# Shaping a nanobody interface against Lactobacillus johnsonii acylphosphatase

The starting design was a nanobody (VHH) seated against a loop and the adjoining helix of acylphosphatase from Lactobacillus johnsonii. All structures and binding effects described here were computed, not measured.

Target sequence: MKTVTMRVTGLVQGVGFRWTTQMIAQELGITGTVKNNPDGSVSIVAQGDELPLEHFIKKIKASPSVAAHVDHVDLKIIPNTEKFTRFSVVY

Starting nanobody: QLQLVESGGGLVQAGGSLRLSCTASGSANVMGWFRQGPGKEREFVAYIIVRSGATYYADSVKGRFTISRDNAKNTLYLQMNSLKSEDTAVYYCAAEVLRGGQSEDVWGKGTRVTVSS

Backbone model:
Amino acid sequence: MKTVTMRVTGLVQGVGFRWTTQMIAQELGITGTVKNNPDGSVSIVAQGDELPLEHFIKKIKASPSVAAHVDHVDLKIIPNTEKFTRFSVVY
Amino acid sequence: QLQLVESGGGLVQAGGSLRLSCTASGSANVMGWFRQGPGKEREFVAYIIVRSGATYYADSVKGRFTISRDNAKNTLYLQMNSLKSEDTAVYYCAAEVLRGGQSEDVWGKGTRVTVSS
């Protein structure tokens, strides 16, 4: 089980990106959070087993929907200090 | 404040069809449908970008569900065909609104769909 953070830049707000991210996470068994940042980027915390998590990251990087356009993902691995039980949109 | 009112839920047999409606009191950038089945997390179903008409679907509903919108009535629809027991859920209409660089998610109260076998 690994935990990553992702700061996603591009056309990612107002285009259903958080909703699609939550859907992909739930399908892959990924827990964590997604939120819009004031600067127009999106922050994701994703926790799961290594292979599903890798698939999740790939889907996000490839722009998960036609409406969204992901320019860059700043990805960091962080300690498993918090256990998430669901994937939530937060504010 | 934007308000969303769903309708069209009910009891339907497996293999059947049902059409959900959601009337919005104002404008939104994105509208969509989510659902929450018994003992499950709320999950994404479909969304539409209001301005362009572009649509996106969860894999579990592709080919069976169709999202659409009537701009004149400010009403979002979900046509659900070939219904399965796994589609049993409360269906929520949702909207994403950007105002002044801040996003806001607006949710309806939900409409219940029960698929019997």

Numbering runs sequentially along each chain and follows no antibody scheme. The binder's Val30, Phe34, Tyr47, Ala94 and Glu96 surrounded target Trp19. Glu96 also hydrogen-bonded to the target loop's backbone at Gly14 and Gly16, and both it and binder Asp105 formed salt bridges with target Arg18. Farther along the helix, binder Phe44 and Tyr56 rested on target Met23. Each variant was compared with the best design so far, called the reference.

## Around target Trp19 and Arg18

The first variant, A94L, scored about level with the starting design. Leucine lay against target Trp19 as alanine had. Binder Ser103 gained a backbone hydrogen bond to target Gln13, but binder Val30 and Glu96 lost their packing on the tryptophan, so the extra bulk seemed only to trade contacts. Alanine stayed.

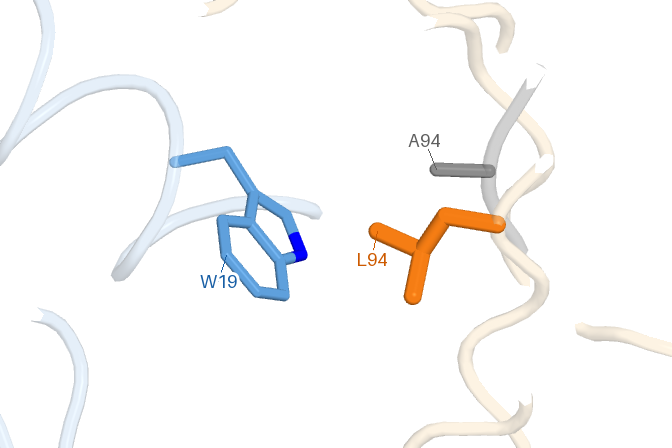
A94L beside target Trp19, with the old side chain in gray, the new one in orange and the target's residues in blue. Here and below, any dashes link polar atoms that lie close in one sampled model; the discussion ignores those that don't recur across predictions.

E104F was predicted to impair binding severely. Binder Glu104 had no stable contact with the target, yet with phenylalanine there the nanobody could not be placed reliably. The contacts did not explain this result.

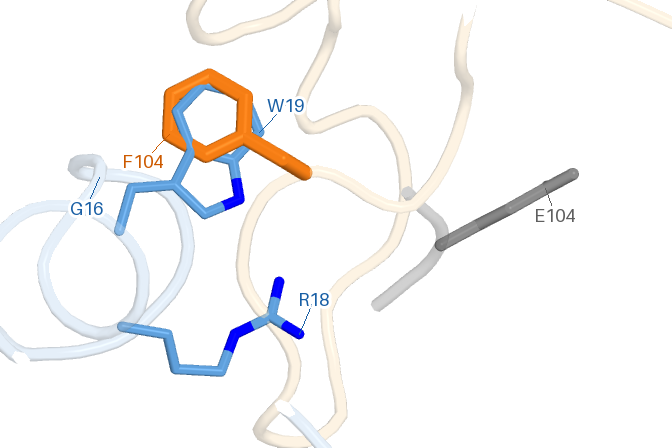
E104F laid onto the earlier design's pose, with target Gly16, Arg18 and Trp19.

With D105M, the modelled interface deteriorated. Besides pairing with target Arg18, binder Asp105 had packed against and hydrogen-bonded to target Tyr91. The variant had no dependable pose, plausibly because methionine cannot replace a carboxylate's charge and is a poor hydrogen-bond partner.

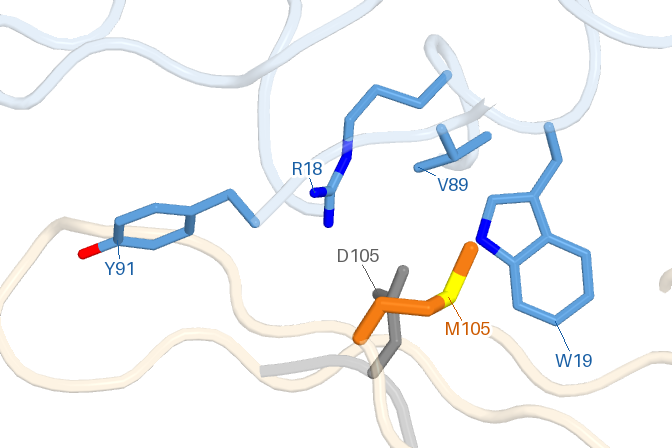
D105M among target Arg18, Trp19, Val89 and Tyr91.

A95L left predicted binding essentially unchanged and was not kept. Both alanine and leucine only grazed target Trp19, suggesting that this side chain had little access to the target.

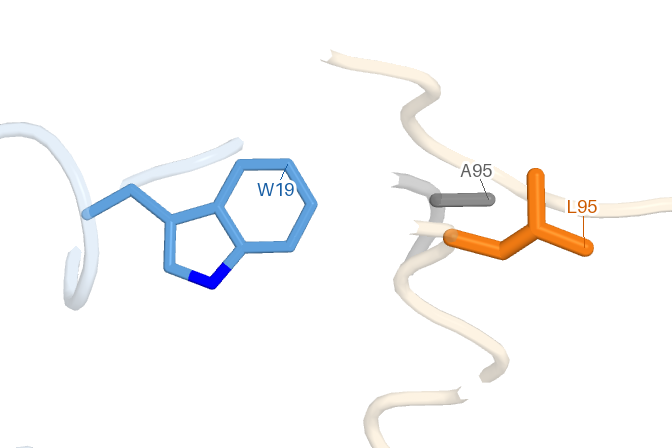
A95L near target Trp19.

## Along the target's Gly14 to Gly16 loop

I49R+L98Y scored below the reference. Binder Ile49 had sat against target Val15 and Ala67, and binder Leu98 against target Gly14, but the new residues could not be located with confidence. Arginine may have been a poor match for that small nonpolar patch, although its effect could not be separated from the tyrosine's.

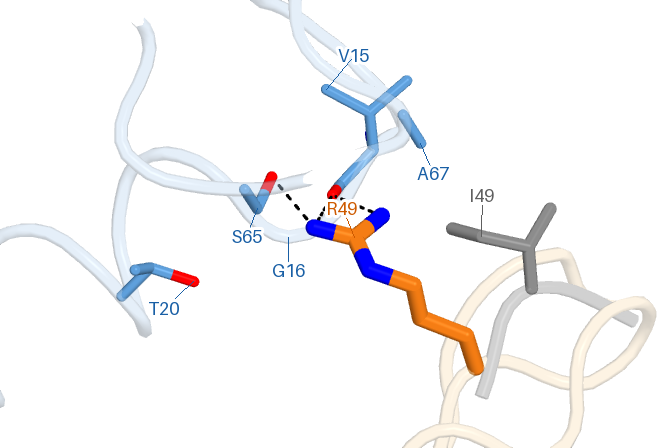
I49R with target Val15, Gly16, Thr20, Ser65 and Ala67.

Y47F+L98D made no appreciable difference to the modelled interface. Binder Phe47 kept the contact with target Trp19 and exchanged target Gly16 for Thr20, while binder Asp98 only brushed target Gly14. The hydrogen bond to that glycine's backbone passed from binder Glu96 to Ser103, which let go of target Asn36. These shifts apparently balanced out, and neither change was adopted.

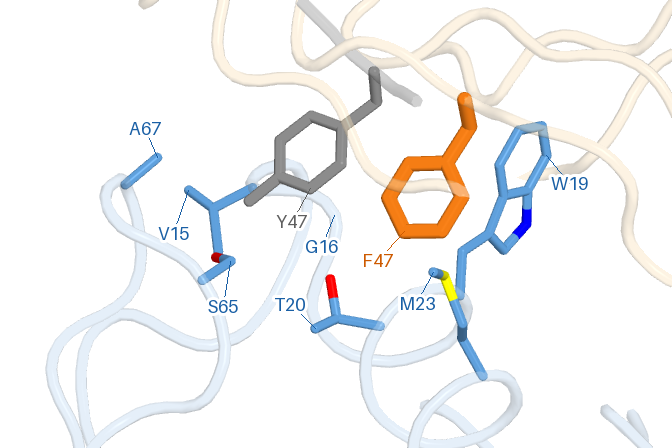
Y47F with nearby target residues, including Gly16, Trp19 and Thr20.

V30D+L98K was predicted to diminish binding sharply, and no convincing pose emerged. Binder Val30 had nestled against target Val15, Gly16 and Trp19, where burying an aspartate would probably be costly. The lysine, replacing a leucine that touched target Gly14, may also have contributed.

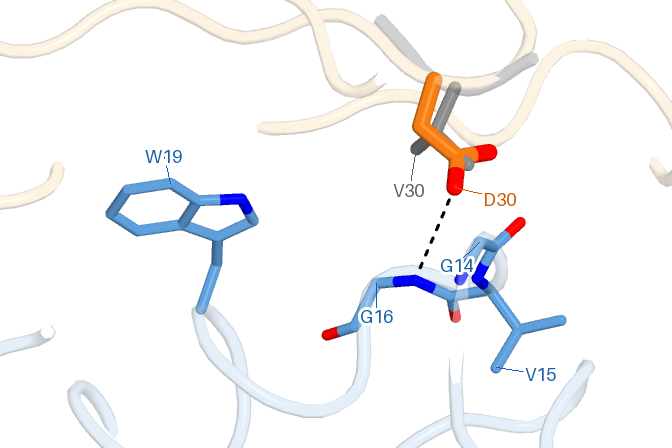
V30D beside target Gly14, Val15, Gly16 and Trp19.

## The base of the binder's CDR3 loop

D105S scored far below the reference, which was still the starting design. Its binding geometry was uncertain. Serine is polar, but it is neutral and shorter than aspartate, so it probably could not sustain the links to target Arg18 and Tyr91. Together with the methionine result, this pointed to a need for the carboxylate.

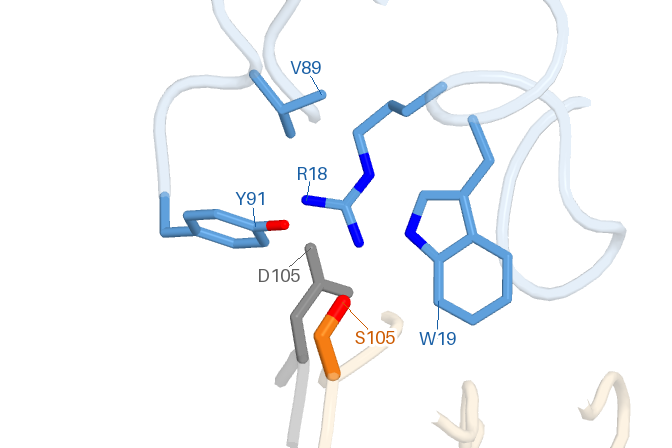
D105S with target Arg18, Trp19, Val89 and Tyr91.

A95Y scored about the same as the reference and was set aside. Even tyrosine made only glancing contact with target Trp19, and binder Glu96 lost its hydrogen bond to the backbone of target Gly14. As with leucine, bulk here was tolerated but brought no gain.

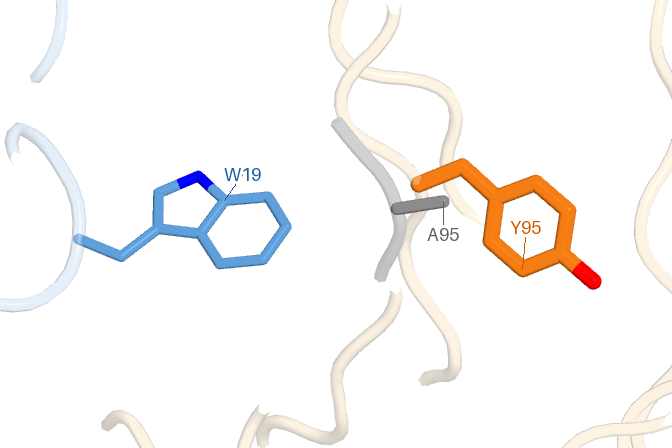
A95Y near target Trp19.

## The flanks near target Ser65 and Asp39

Y56M was predicted to improve binding and became the reference. Methionine packed against target Met23 and Ser65, just as tyrosine had. A flexible thioether may have fitted that surface more comfortably than a rigid ring, but the unchanged partners left the reason open.

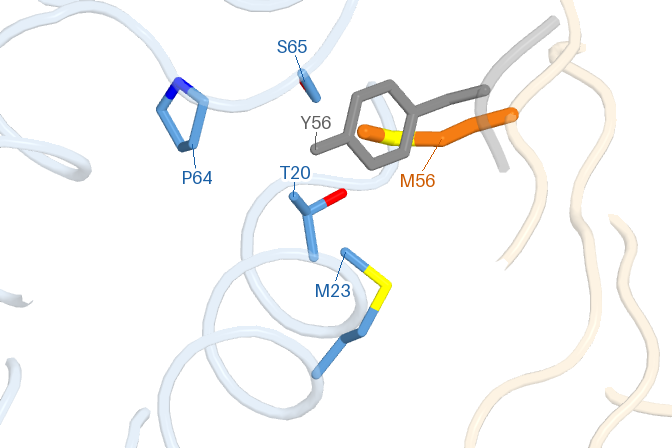
Y56M among target Thr20, Met23, Pro64 and Ser65.

With A54I+G101K added, the modelled interface improved, and both changes were carried forward. Binder Ala54 had hardly reached target Val66, whereas the larger, nonpolar isoleucine packed against it. Binder Gly101 had skimmed target Pro38, whereas lysine lay against target Asp39, a plausible charge match although no salt bridge appeared.

Nearby, binder Gln102 settled onto target Asn37 and Pro38, and binder Glu96 gained a hydrogen bond to the backbone of target Val15. Target Asn36 lost a hydrogen bond from binder Glu96 and packing from binder Ser103. Neither change was tested alone, so the credit belonged to the pair.

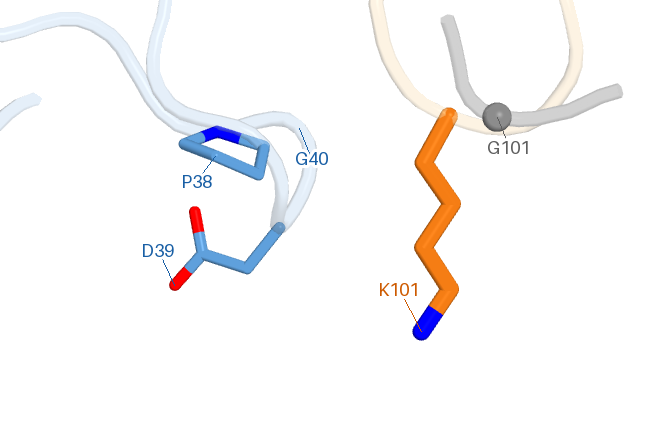
G101K with target Pro38, Asp39 and Gly40, the old binder laid onto the new pose.

## The binder's framework against target Trp19

A94R scored below this new reference. Arginine preserved alanine's contact with target Trp19 and added a hydrogen bond to target Tyr91, but it brought a positive charge close to target Arg18. Binder Asp105 also lost its packing on the tryptophan. Since leucine had been tolerated here, repulsion was a likelier cause than size alone.

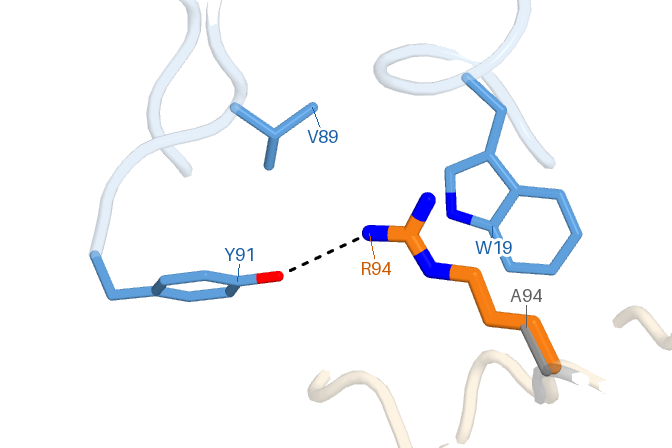
A94R beside target Trp19, Val89 and Tyr91.

Y47L was predicted to boost binding and joined the reference. Binder Tyr47 had been touching target Gly16 and Trp19 and hydrogen-bonding to target Thr20, while leucine retained only the tryptophan contact. Those losses did not account for the gain, though a smaller nonpolar side chain may have let the surfaces settle together more easily.

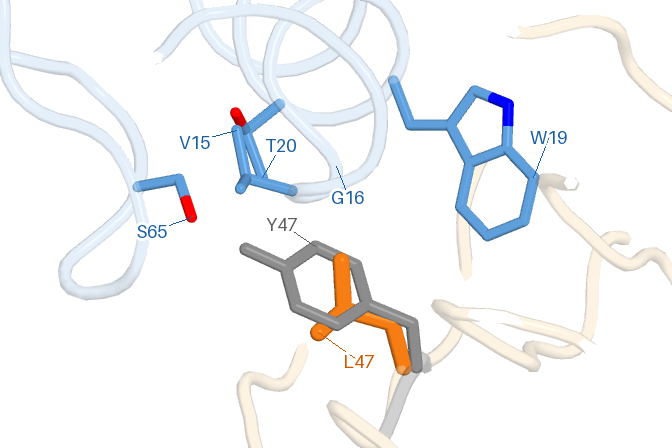
Y47L with target Val15, Gly16, Trp19, Thr20 and Ser65.

## From target Gln13 and Asn36 across to Trp19

S103L made the modelled interface deteriorate markedly. By now binder Ser103 used its backbone to hydrogen-bond with target Gln13 and Asn36, and its hydroxyl to reach target Asn36 and the Gly14 backbone. Leucine kept only the packing against Gln13. Binder Asn29 and Glu96 also came off target Gly14, and Glu96 lost its bond to target Val15. A new backbone hydrogen bond from binder Arg42 to target Gln26 evidently did not compensate.

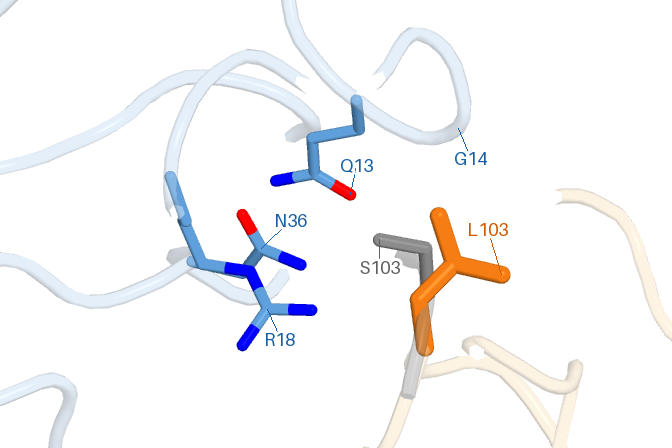
S103L among target Gln13, Gly14, Arg18 and Asn36.

A94I had little effect on predicted binding, so alanine remained. Isoleucine likewise leaned on target Trp19, while binder Arg42 gained a backbone hydrogen bond to target Gln26 and binder Glu41 parted from target Arg86. Once more, a larger hydrophobic residue here offered no advantage.

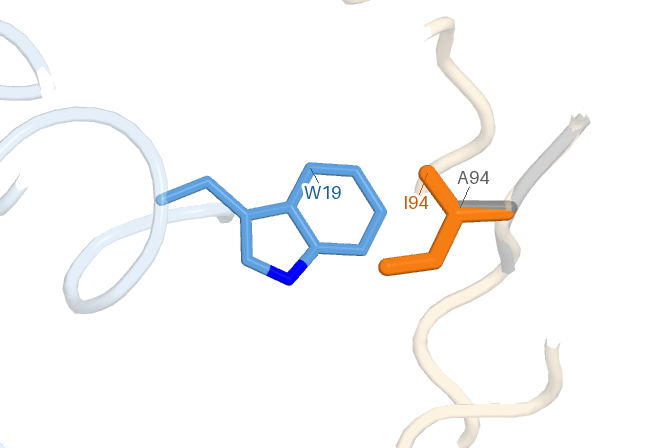
A94I beside target Trp19.

S103K+D105S scored far below the reference and gave no trustworthy pose. It removed both the hydroxyl that engaged target Gly14 and Asn36 and the carboxylate that engaged target Arg18, Trp19 and Tyr91. D105S alone had already been very damaging, so the lysine's share was unclear.

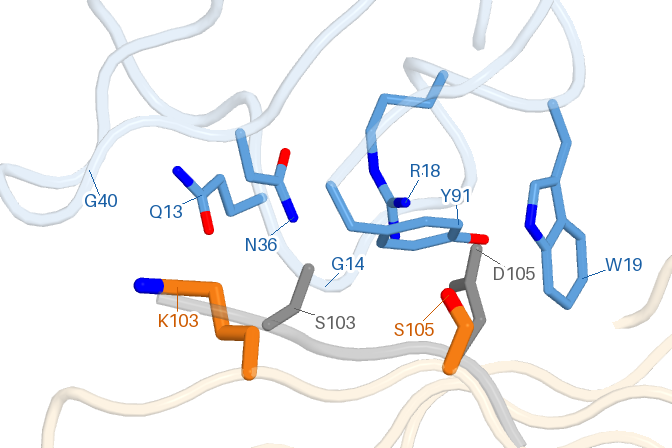
S103K+D105S laid onto the earlier design's pose, with target residues including Gln13, Arg18, Asn36 and Tyr91.

L47V+S103H was predicted to impair binding greatly. Valine still met target Trp19. Histidine packed against target Gln13 and Gly14, but of serine's hydrogen bonds it retained only the backbone link to target Asn36. Packing shifted elsewhere too, with binder Val30 replacing Asn29 and Glu96 on target Gly14. The missing hydroxyl was a reasonable suspect, although valine could not be excluded.

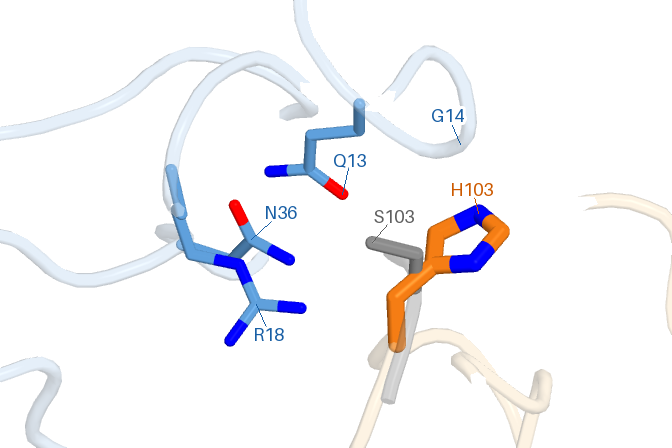
S103H with target Gln13, Gly14, Arg18 and Asn36.

With E96D, the modelled interface deteriorated steeply. Aspartate kept the salt bridge to target Arg18 and the hydrogen bond to target Gly16, but lost those to the backbone of target Gly14 and Val15. Binder Asn29 and Asp105 also lost packing on target Gly14 and Trp19, respectively. The charge was the same, so glutamate's extra methylene probably supplied the reach needed to engage the whole loop.

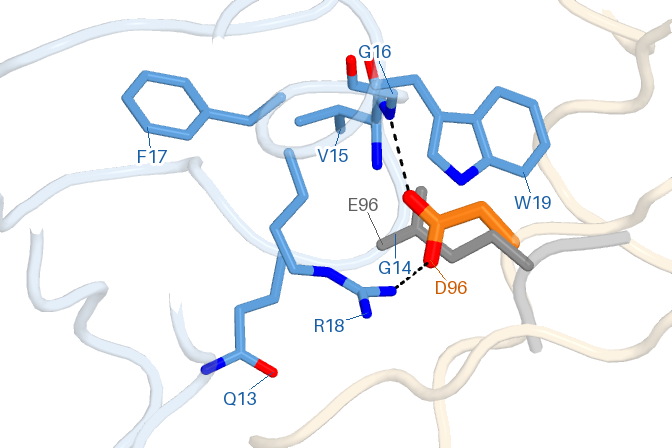
E96D beside the target segment from Gln13 to Trp19.

S103D was predicted to diminish binding substantially. Aspartate touched and hydrogen-bonded to target Asn36, but serine's other hydrogen bonds, including those to target Gln13 and Gly14, disappeared. Among other shifts, binder Ile54 left target Val66, while binder Glu41 and Arg42 bonded to target Gln26. Nonpolar and acidic replacements had both fared badly alone, suggesting that this site suited a small, neutral hydroxyl.

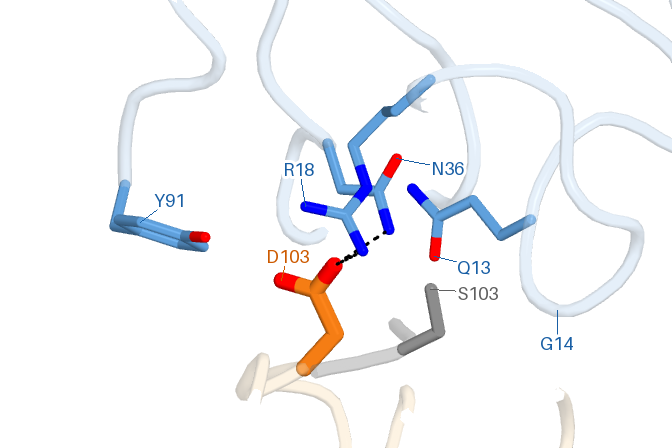
S103D among target Gln13, Gly14, Arg18, Asn36 and Tyr91.

## The whole interface

The best design carried Y47L+A54I+Y56M+G101K. It scored far above the starting design, and its interface was predicted with confidence.

Final nanobody: QLQLVESGGGLVQAGGSLRLSCTASGSANVMGWFRQGPGKEREFVALIIVRSGITMYADSVKGRFTISRDNAKNTLYLQMNSLKSEDTAVYYCAAEVLRGKQSEDVWGKGTRVTVSS

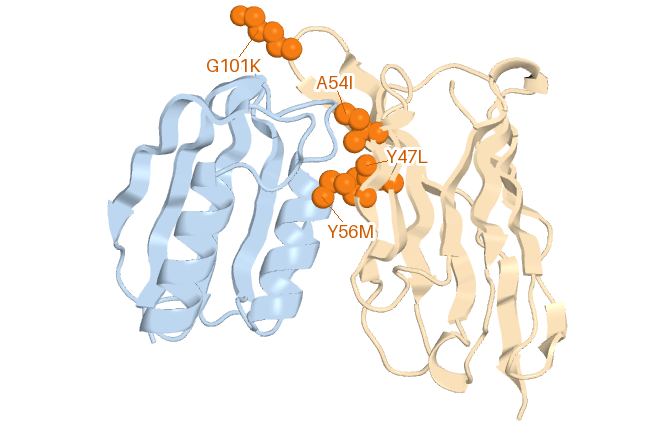
The final complex, with the target in pale blue, the binder in pale orange and the side chains that differ from the start as orange spheres.

Against this target, the predictions favored a precise polar core on the binder. That meant glutamate at 96, long enough to reach the target's Gly14 to Gly16 backbone as well as Arg18; serine at 103, fitted among target Gln13, Gly14 and Asn36; and aspartate at 105, engaging target Arg18, Trp19 and Tyr91.

Around that core they favored nonpolar packing, with binder Val30, Phe34, Leu47 and Ala94 enclosing target Trp19, binder Ile49 on target Val15 and Ala67, and binder Met56 ending up on target Thr20 and Ser65. Binder Ile54 and Lys101, supported only as a pair, extended the interface to target Val66 and Asp39.

The predictions argued against shortening binder Glu96, replacing Ser103 or Asp105, putting phenylalanine at 104, or placing a positive charge at 94 beside target Arg18. Charges at binder positions 30 and 49 were also suspect, though seen only in paired changes. Extra hydrophobic bulk at 94 or 95 brought no predicted benefit.